# Redesigning a minibinder against adenylate kinase

Our target is adenylate kinase from Enterococcus faecalis.

Target sequence: MNLILMGLPGAGKGTQAEKIIDTYGIPHISTGDMFRAAMKNETALGLEAKSYIDKGELVPDEVTNGIVKERLAEPDTDKGFLLDGFPRTLDQAKALDTMLKELNKKIDAVIDIHVEEDVLIERLAGRFICRTCGATYHKLFNPPKVEGTCDRCGGHEFYQREDDKPETVKNRLAVNIESSAPILAFYKEQGLMHTIDGNREIDTVFSDVKKIIDEN

Starting binder: ETFAEARERFLRFASAKDFEAMFRSVERAAMEGRPDSEDLLMRYAEEALKLARKNGQEELREKLAKKLAAMGDVLFGNLGPILERLARQ

The two are predicted to dock like this:
Amino acid sequence: MNLILMGLPGAGKGTQAEKIIDTYGIPHISTGDMFRAAMKNETALGLEAKSYIDKGELVPDEVTNGIVKERLAEPDTDKGFLLDGFPRTLDQAKALDTMLKELNKKIDAVIDIHVEEDVLIERLAGRFICRTCGATYHKLFNPPKVEGTCDRCGGHEFYQREDDKPETVKNRLAVNIESSAPILAFYKEQGLMHTIDGNREIDTVFSDVKKIIDEN
Amino acid sequence: ETFAEARERFLRFASAKDFEAMFRSVERAAMEGRPDSEDLLMRYAEEALKLARKNGQEELREKLAKKLAAMGDVLFGNLGPILERLARQ
């Protein structure tokens, strides 16, 4: 089962990704993590990506597509994979179809975790984050079980992003909506898009995600 | 490095060399994979671009914005377009 996970910031995409990976035993594929590792290890790919960043130029789609193609050819993806953060452009989405065909694979489902913009603004405006493990909390809607202690790792240090102010959040969401729309349309036209209401309890959302995956 | 520490270092920068050092600090934090890396990038970007605008350093601001957008696009996926929009304000 070959999956793409989409969703706006605050929609709960990361939580659902963890549940998918745990339930189905498929690798989580993130281009950011792959580029970060390549740059840290100073591989040829990492040095190339760093040179584009230093010049203030976007990394060409050919470079990003290449790292994804190499990752998807690895044996641990034979049972399936979950793509997160790629494709980010229509050209990358088309390139993904081509590279998967060369690997005798296809995308089985695109899962869009949808939450209305005004709900996302409320979620992000009260959000705070464990400094140690990155677990996300909300002062009103999702506080830690013990005040001042992270439920996931037991850490005691937290921070709040300043870009979580309502006007900043609106601008961030608007840019994300505009950039993702062509990709969502591309997959909807192919009948691969599945939109799920993310404004529900985590396990309820995952029940619908699981239904989509199991039926495809 | 916390956002407060990063902001304090940023407020000391006043030249093109200082902006380059600030960019390397943001890059270093992002490369470490720390949970606050995205927040740090956004906060540094906002303060750096604001300072360059305040100082009338439009060429520096444009160059820095392009570098931050390229890094945000590669490492975080959805930050490049946001950073370009922020730079145009």

Nothing here comes from an experiment: every structure and every effect on binding is a computational prediction.

## 1. Phe3Leu and Lys67Gly

We begin with Phe3Leu and Lys67Gly, and predicted affinity sinks far below that of the starting design, our baseline. The binder's Lys67, in helix 4, rests against target Asp54 and Gly56, while its Phe3 has no steady partner. The variant cannot be placed reliably on the target. Glycine removes a contacting side chain and may loosen the helix, but either mutation could be responsible. We keep neither.

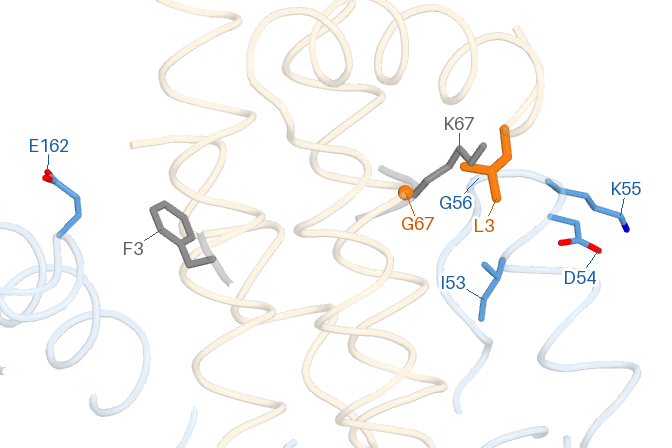
Lys67Gly and Phe3Leu, with old side chains in gray, new ones in orange, and target residues including Asp54 and Gly56 in blue. Throughout, dashed lines are the polar contacts of just the one model drawn; the text goes by what most predictions agree on, which may be fewer bonds.

## 2. Phe3Lys and Met31Gln

The binder bearing Phe3Lys and Met31Gln is predicted to engage the target far less tightly than the baseline does. Its original Met31, in helix 2, lies against target Arg36, Met39 and Lys40, and the variant has no dependable pose. Polar glutamine may suit those long carbon chains poorly, although Phe3Lys could also be the cause. The baseline stands.

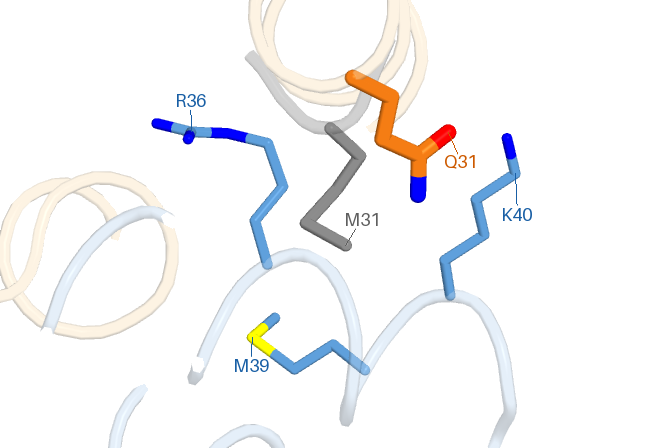
Met31Gln, laid onto the earlier pose beside target Arg36, Met39 and Lys40.

## 3. Arg24Phe and Glu38Asp

Computed scoring of Arg24Phe with Glu38Asp places the pair about level with the baseline. The pose shifts, and binder position 24 loses both its salt bridge to target Asp54 and its proximity to the like-charged target Lys50, effects that may cancel. The shorter Asp38 still pairs with target Arg161. We leave both mutations behind.

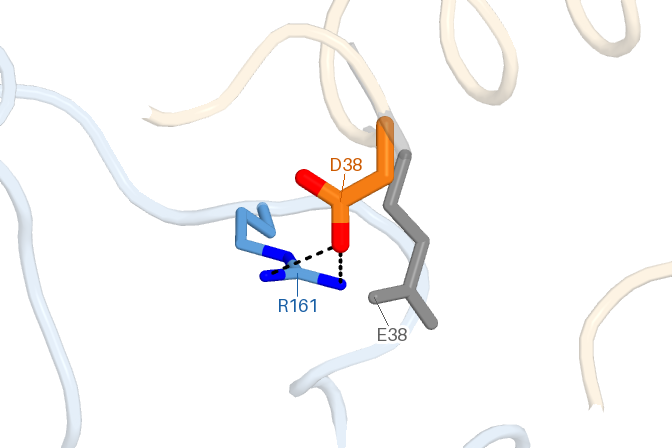
Glu38Asp beside target Arg161.

## 4. Asp36Glu and Val74Tyr

According to the structural model, Asp36Glu with Val74Tyr leaves binding essentially unaffected. In a shifted pose, binder position 36 trades target Arg131 and Tyr159 for Gly134 and Arg152. The new tyrosine keeps valine's target neighbours, Phe35, Ile53 and Val59, while reaching Leu58 and hydrogen bonding to the Val59 backbone. The binder's Asp73, however, loses target Leu58. Gains and losses seem to balance, and the baseline stays.

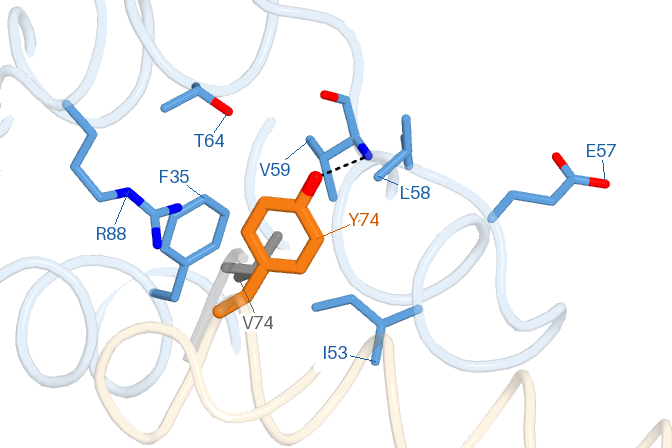
Val74Tyr among target residues including Phe35, Ile53, Leu58 and Val59.

## 5. Met31Arg and Arg43Lys

Adding Met31Arg and Arg43Lys is expected to make binding much weaker. No convincing complex emerges. The binder's Arg43 only grazes target Glu162 and Asp163 in the baseline, so suspicion falls on its new Arg31, a positive charge that would sit beside target Arg36 and Lys40. That remains an inference, and we drop both.

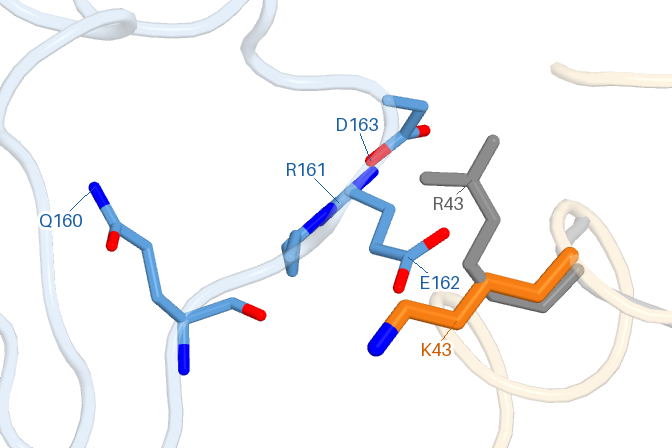
Arg43Lys, laid onto the earlier pose near target Gln160, Arg161, Glu162 and Asp163.

## 6. Glu38Asp and Tyr44Leu

With Glu38Asp and Tyr44Leu, both in helix 3, predicted affinity rises far above the baseline. The pose shifts: binder Asp38 only brushes target Arg161, and binder Asp39 gains a salt bridge to it. Neither tyrosine nor leucine at 44 steadily touches the target. Since Glu38Asp brings no gain in step 3's pairing, leucine may be helping the helix settle differently, but the contacts hardly explain so large a change. This is our new baseline.

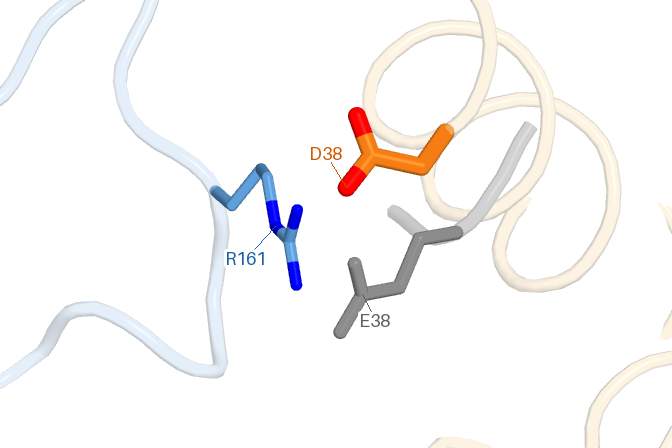
Glu38Asp shown with target Arg161.

## 7. Glu8Arg and Arg28Glu

The binder bearing Glu8Arg and Arg28Glu is modelled as holding the target less tightly than the baseline does. These positions, in helices 1 and 2, make no lasting contact before or after. Elsewhere, target Asp54 switches its salt bridge from binder Arg24 to binder Lys67. The contacts offer no clear explanation, and we discard the pair.

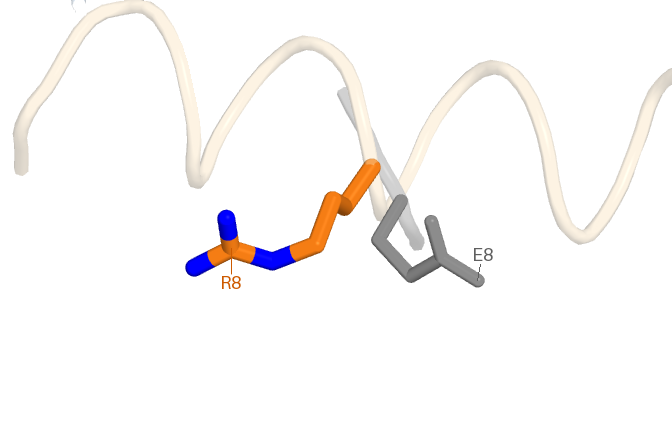
Glu8Arg, with no target residue close enough to draw.

## 8. Arg43Ile and Arg85Ile

Scoring of Arg43Ile with Arg85Ile places predicted binding above the baseline. The binder's Arg43 lies against target Tyr159, but also near the positive target Arg131. Isoleucine keeps the ring contact and plausibly relieves repulsion. In helix 5, position 85 gives up a faint touch on target Asn171.

Meanwhile, binder Glu46 gains a hydrogen bond to target Tyr159, and binder Arg7 gains one to the backbone of target Arg131, though binder Arg24 and Glu27 lose their salt bridges. We carry both mutations forward.

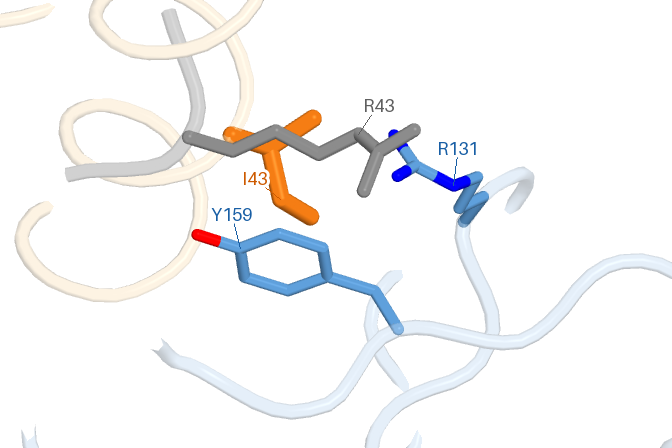
Arg43Ile beside target Arg131 and Tyr159.

## 9. Met31Glu and Leu75Arg

According to the model, Met31Glu with Leu75Arg sharply decreases binding. Both original side chains lean on target Arg36, and without them the binder finds no trustworthy pose. Perhaps this patch prefers nonpolar cover to charge, with arginine at 75 adding repulsion. We cannot separate the two mutations, and keep neither.

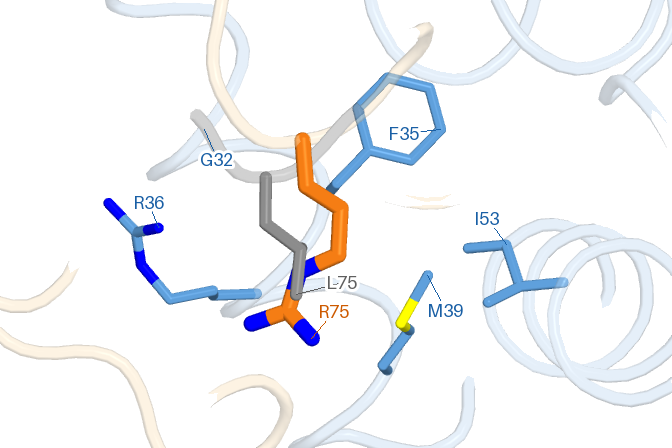
Leu75Arg near target residues including Phe35, Arg36 and Met39.

## 10. Phe3Ile and Ala30Met

Adding Phe3Ile and Ala30Met should, by prediction, make binding weaker. In the current baseline, Phe3 of helix 1 lies across target Thr132, Cys133 and Gly134. Isoleucine loses that contact, while position 30 retains its backbone hydrogen bond to target Arg36. The missing ring is therefore the likelier cause, though it is not tested alone. The baseline holds.

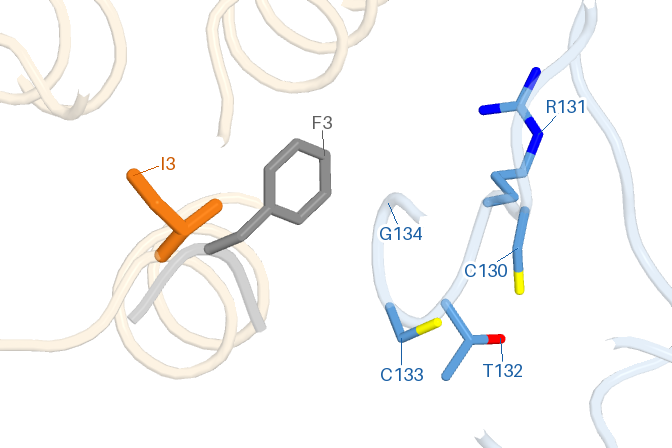
Phe3Ile beside the target stretch from Cys130 to Gly134.

## 11. Arg7Met

The Arg7Met variant's predicted affinity falls far below the baseline. From helix 1, Arg7 forms a salt bridge with target Glu157 and, despite their shared charge, lies along target Arg131 and hydrogen bonds to its backbone. Methionine can supply neither polar interaction, which may be why no reliable pose remains. We keep arginine.

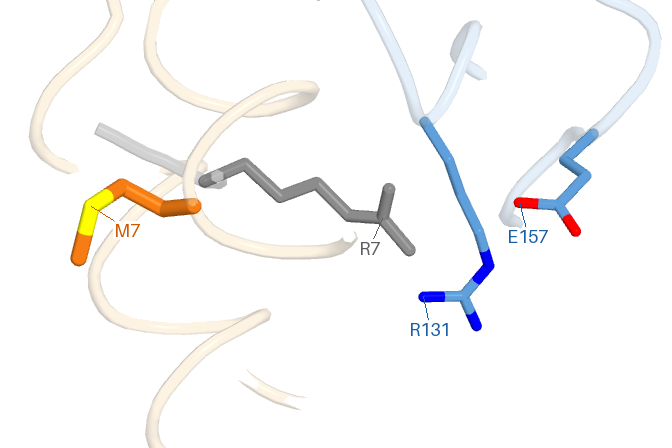
Arg7Met, laid onto the earlier pose beside target Arg131 and Glu157.

## 12. Met71Val and Val74Ile

With Met71Val and Val74Ile in helix 4, the binder is expected to engage less tightly than the baseline. Its Met71 sits against target Ile53, which the shorter valine scarcely reaches. Isoleucine at 74 keeps the same target partners, Phe35, Ile53 and Val59. Lost reach at 71 is a reasonable explanation, and both mutations are set aside.

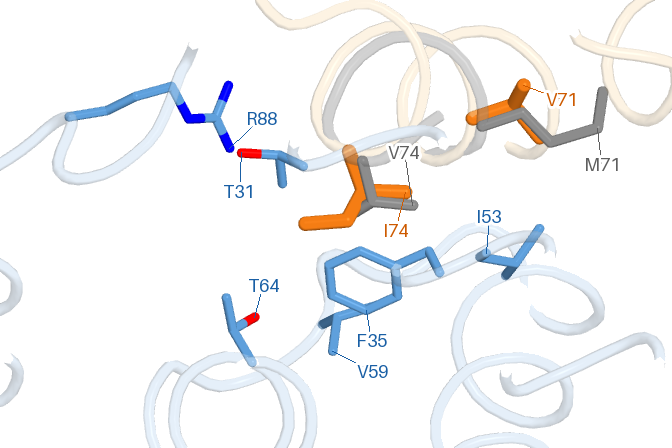
Val74Ile and Met71Val near target residues including Phe35, Ile53 and Val59.

## 13. Asp38Glu and Lys54Glu

Computed scoring puts Asp38Glu with Lys54Glu above the baseline. The restored glutamate at 38 keeps the salt bridge to target Arg161 and now also nestles against that residue. Binder position 54, further along helix 3, has no steady contact either way. The extra reach may help, as may the change in overall charge. Both mutations enter the baseline.

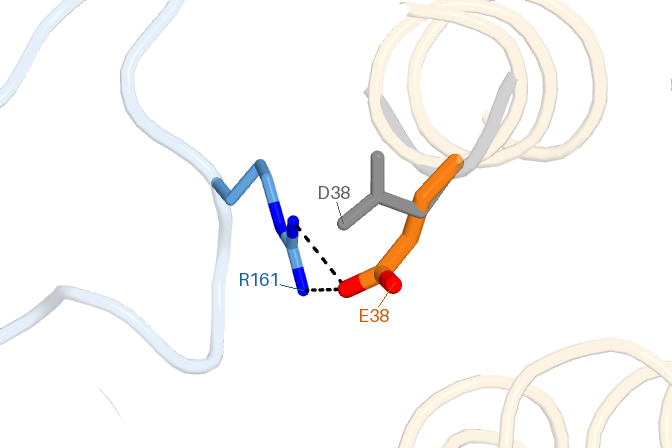
Asp38Glu beside target Arg161.

## 14. Ile43Arg

In the structural model, Ile43Arg decreases binding. Arginine loses isoleucine's hold on target Tyr159, and other contacts go too, including the salt bridge from binder Asp39 to target Arg127. This lone reversal supports the idea that isoleucine contributes to the gain in step 8. Isoleucine stays.

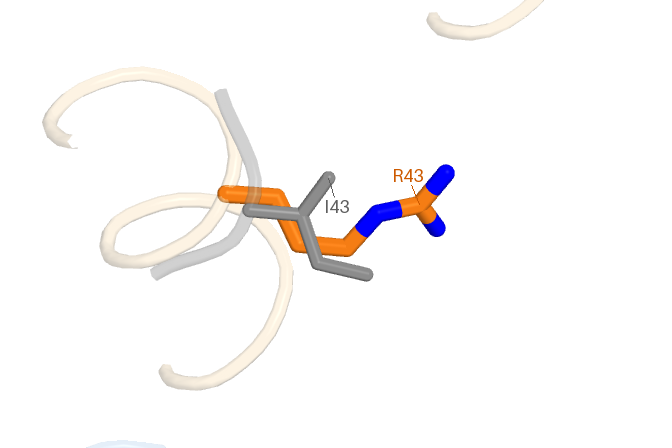
Ile43Arg, with the old binder laid onto the new pose and no target residue near enough to draw.

## 15. Ile43Tyr

Introducing Ile43Tyr is predicted to weaken binding. Tyrosine keeps the contact with target Tyr159, adds a backbone hydrogen bond to it, and reaches target Arg131, so the contacts alone don't explain the loss. Taken with the arginine result, this suggests that a compact, nonpolar side chain fits better here. We retain isoleucine.

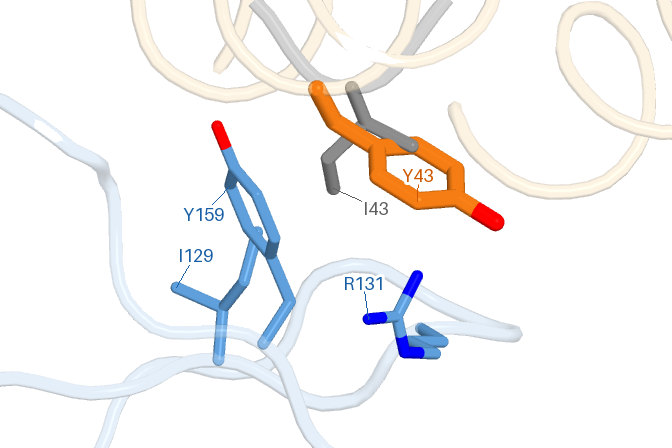
Ile43Tyr among target Ile129, Arg131 and Tyr159.

## 16. Leu41Phe

The Leu41Phe variant's computed affinity climbs above the baseline. Neither side chain at this helix 3 position steadily meets the target, but binder Leu79 now rests against target Leu58. The larger ring may adjust the binder's internal packing and so act indirectly. We carry it forward.

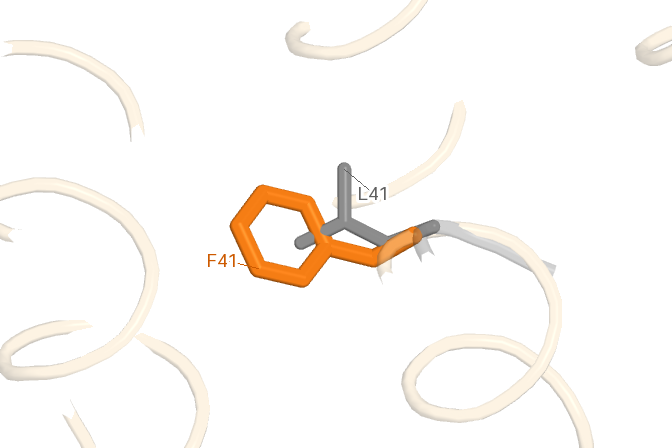
Leu41Phe, with no target residue close enough to show.

## 17. Lys50Arg and Leu86Phe

The binder bearing Lys50Arg and Leu86Phe is predicted to engage about as tightly as the baseline. These positions, in helices 3 and 5, lack steady target partners before and after. A new contact between binder Met42 and target Asp163 brings no evident benefit, so the baseline is unchanged.

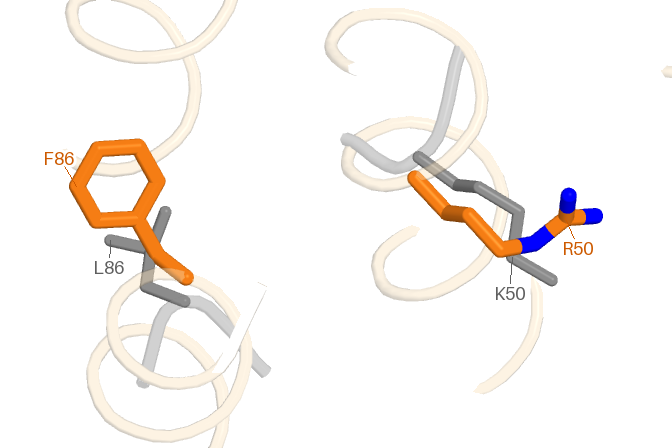
Lys50Arg and Leu86Phe, with no target residue within drawing range.

## 18. Met42Val and Glu46Asn

Scoring of Met42Val with Glu46Asn leaves predicted binding about level with the baseline. In helix 3, valine preserves methionine's contact with target Arg161. Asparagine gives up the hydrogen bond to target Tyr159, but meets target Glu162 without glutamate's like charge. That relief may offset the losses, which include binder Glu47's salt bridge to target Arg131. We adopt neither mutation.

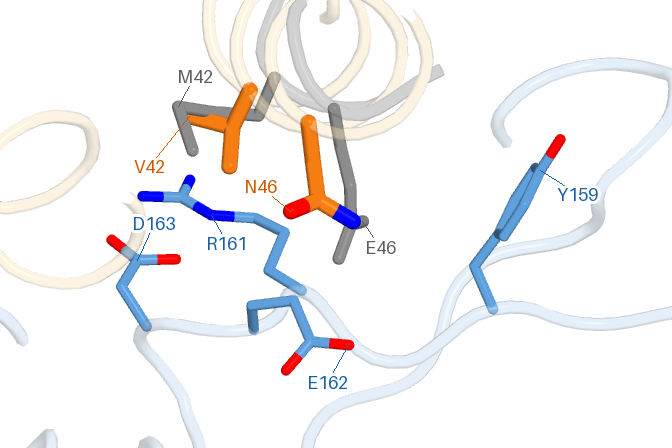
Glu46Asn and Met42Val near target Tyr159, Arg161, Glu162 and Asp163.

## What this target wants from a binder

Our best design comes from step 16. It carries Leu41Phe, Arg43Ile, Tyr44Leu, Lys54Glu and Arg85Ile, with position 38 back at glutamate. Its interface is confidently modelled, and its predicted binding is far better than at the start.

Final binder: ETFAEARERFLRFASAKDFEAMFRSVERAAMEGRPDSEDLFMILAEEALKLARENGQEELREKLAKKLAAMGDVLFGNLGPILEILARQ

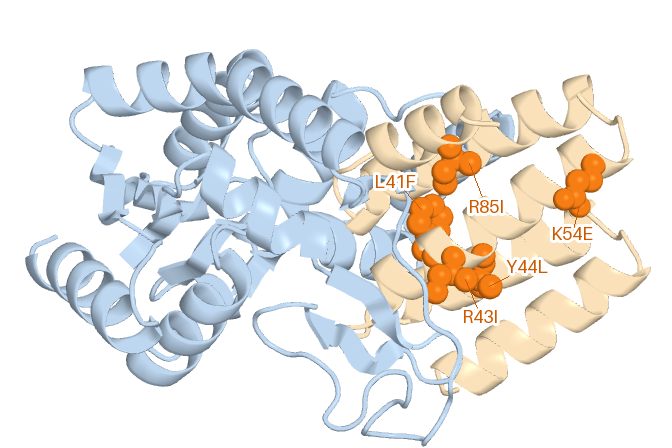
The final complex, with the target in pale blue, the binder in pale orange, and side chains that differ from the start as orange spheres.

So what do the predictions favor? On helix 3, they favor acids facing the target's arginines: binder Glu38 and Asp39 meet target Arg161, with Asp39 also reaching target Arg127. Beside them, a compact, nonpolar Ile43 covers target Ile129 and Tyr159. On helix 1, they favor an aromatic Phe3 against target residues 132 to 134, and arginine at 7, although its polar contacts from step 11 are absent in the final model.

Elsewhere, the preference is largely nonpolar. Binder Met31 and Leu75 cover target Arg36, binder Met71 reaches target Ile53, and binder Val74 sits among target Phe35, Ile53 and Val59, with binder Asp73 bridging to target Arg88 nearby. Away from direct contact, the binder benefits from Phe41 and possibly Leu44.

The predictions argue against arginine or tyrosine at binder position 43 and methionine at 7. More tentatively, because those mutations come in pairs, they also argue against replacing Phe3, shortening Met71, or putting glycine at 67, arginine at 75, or a polar or charged side chain at 31.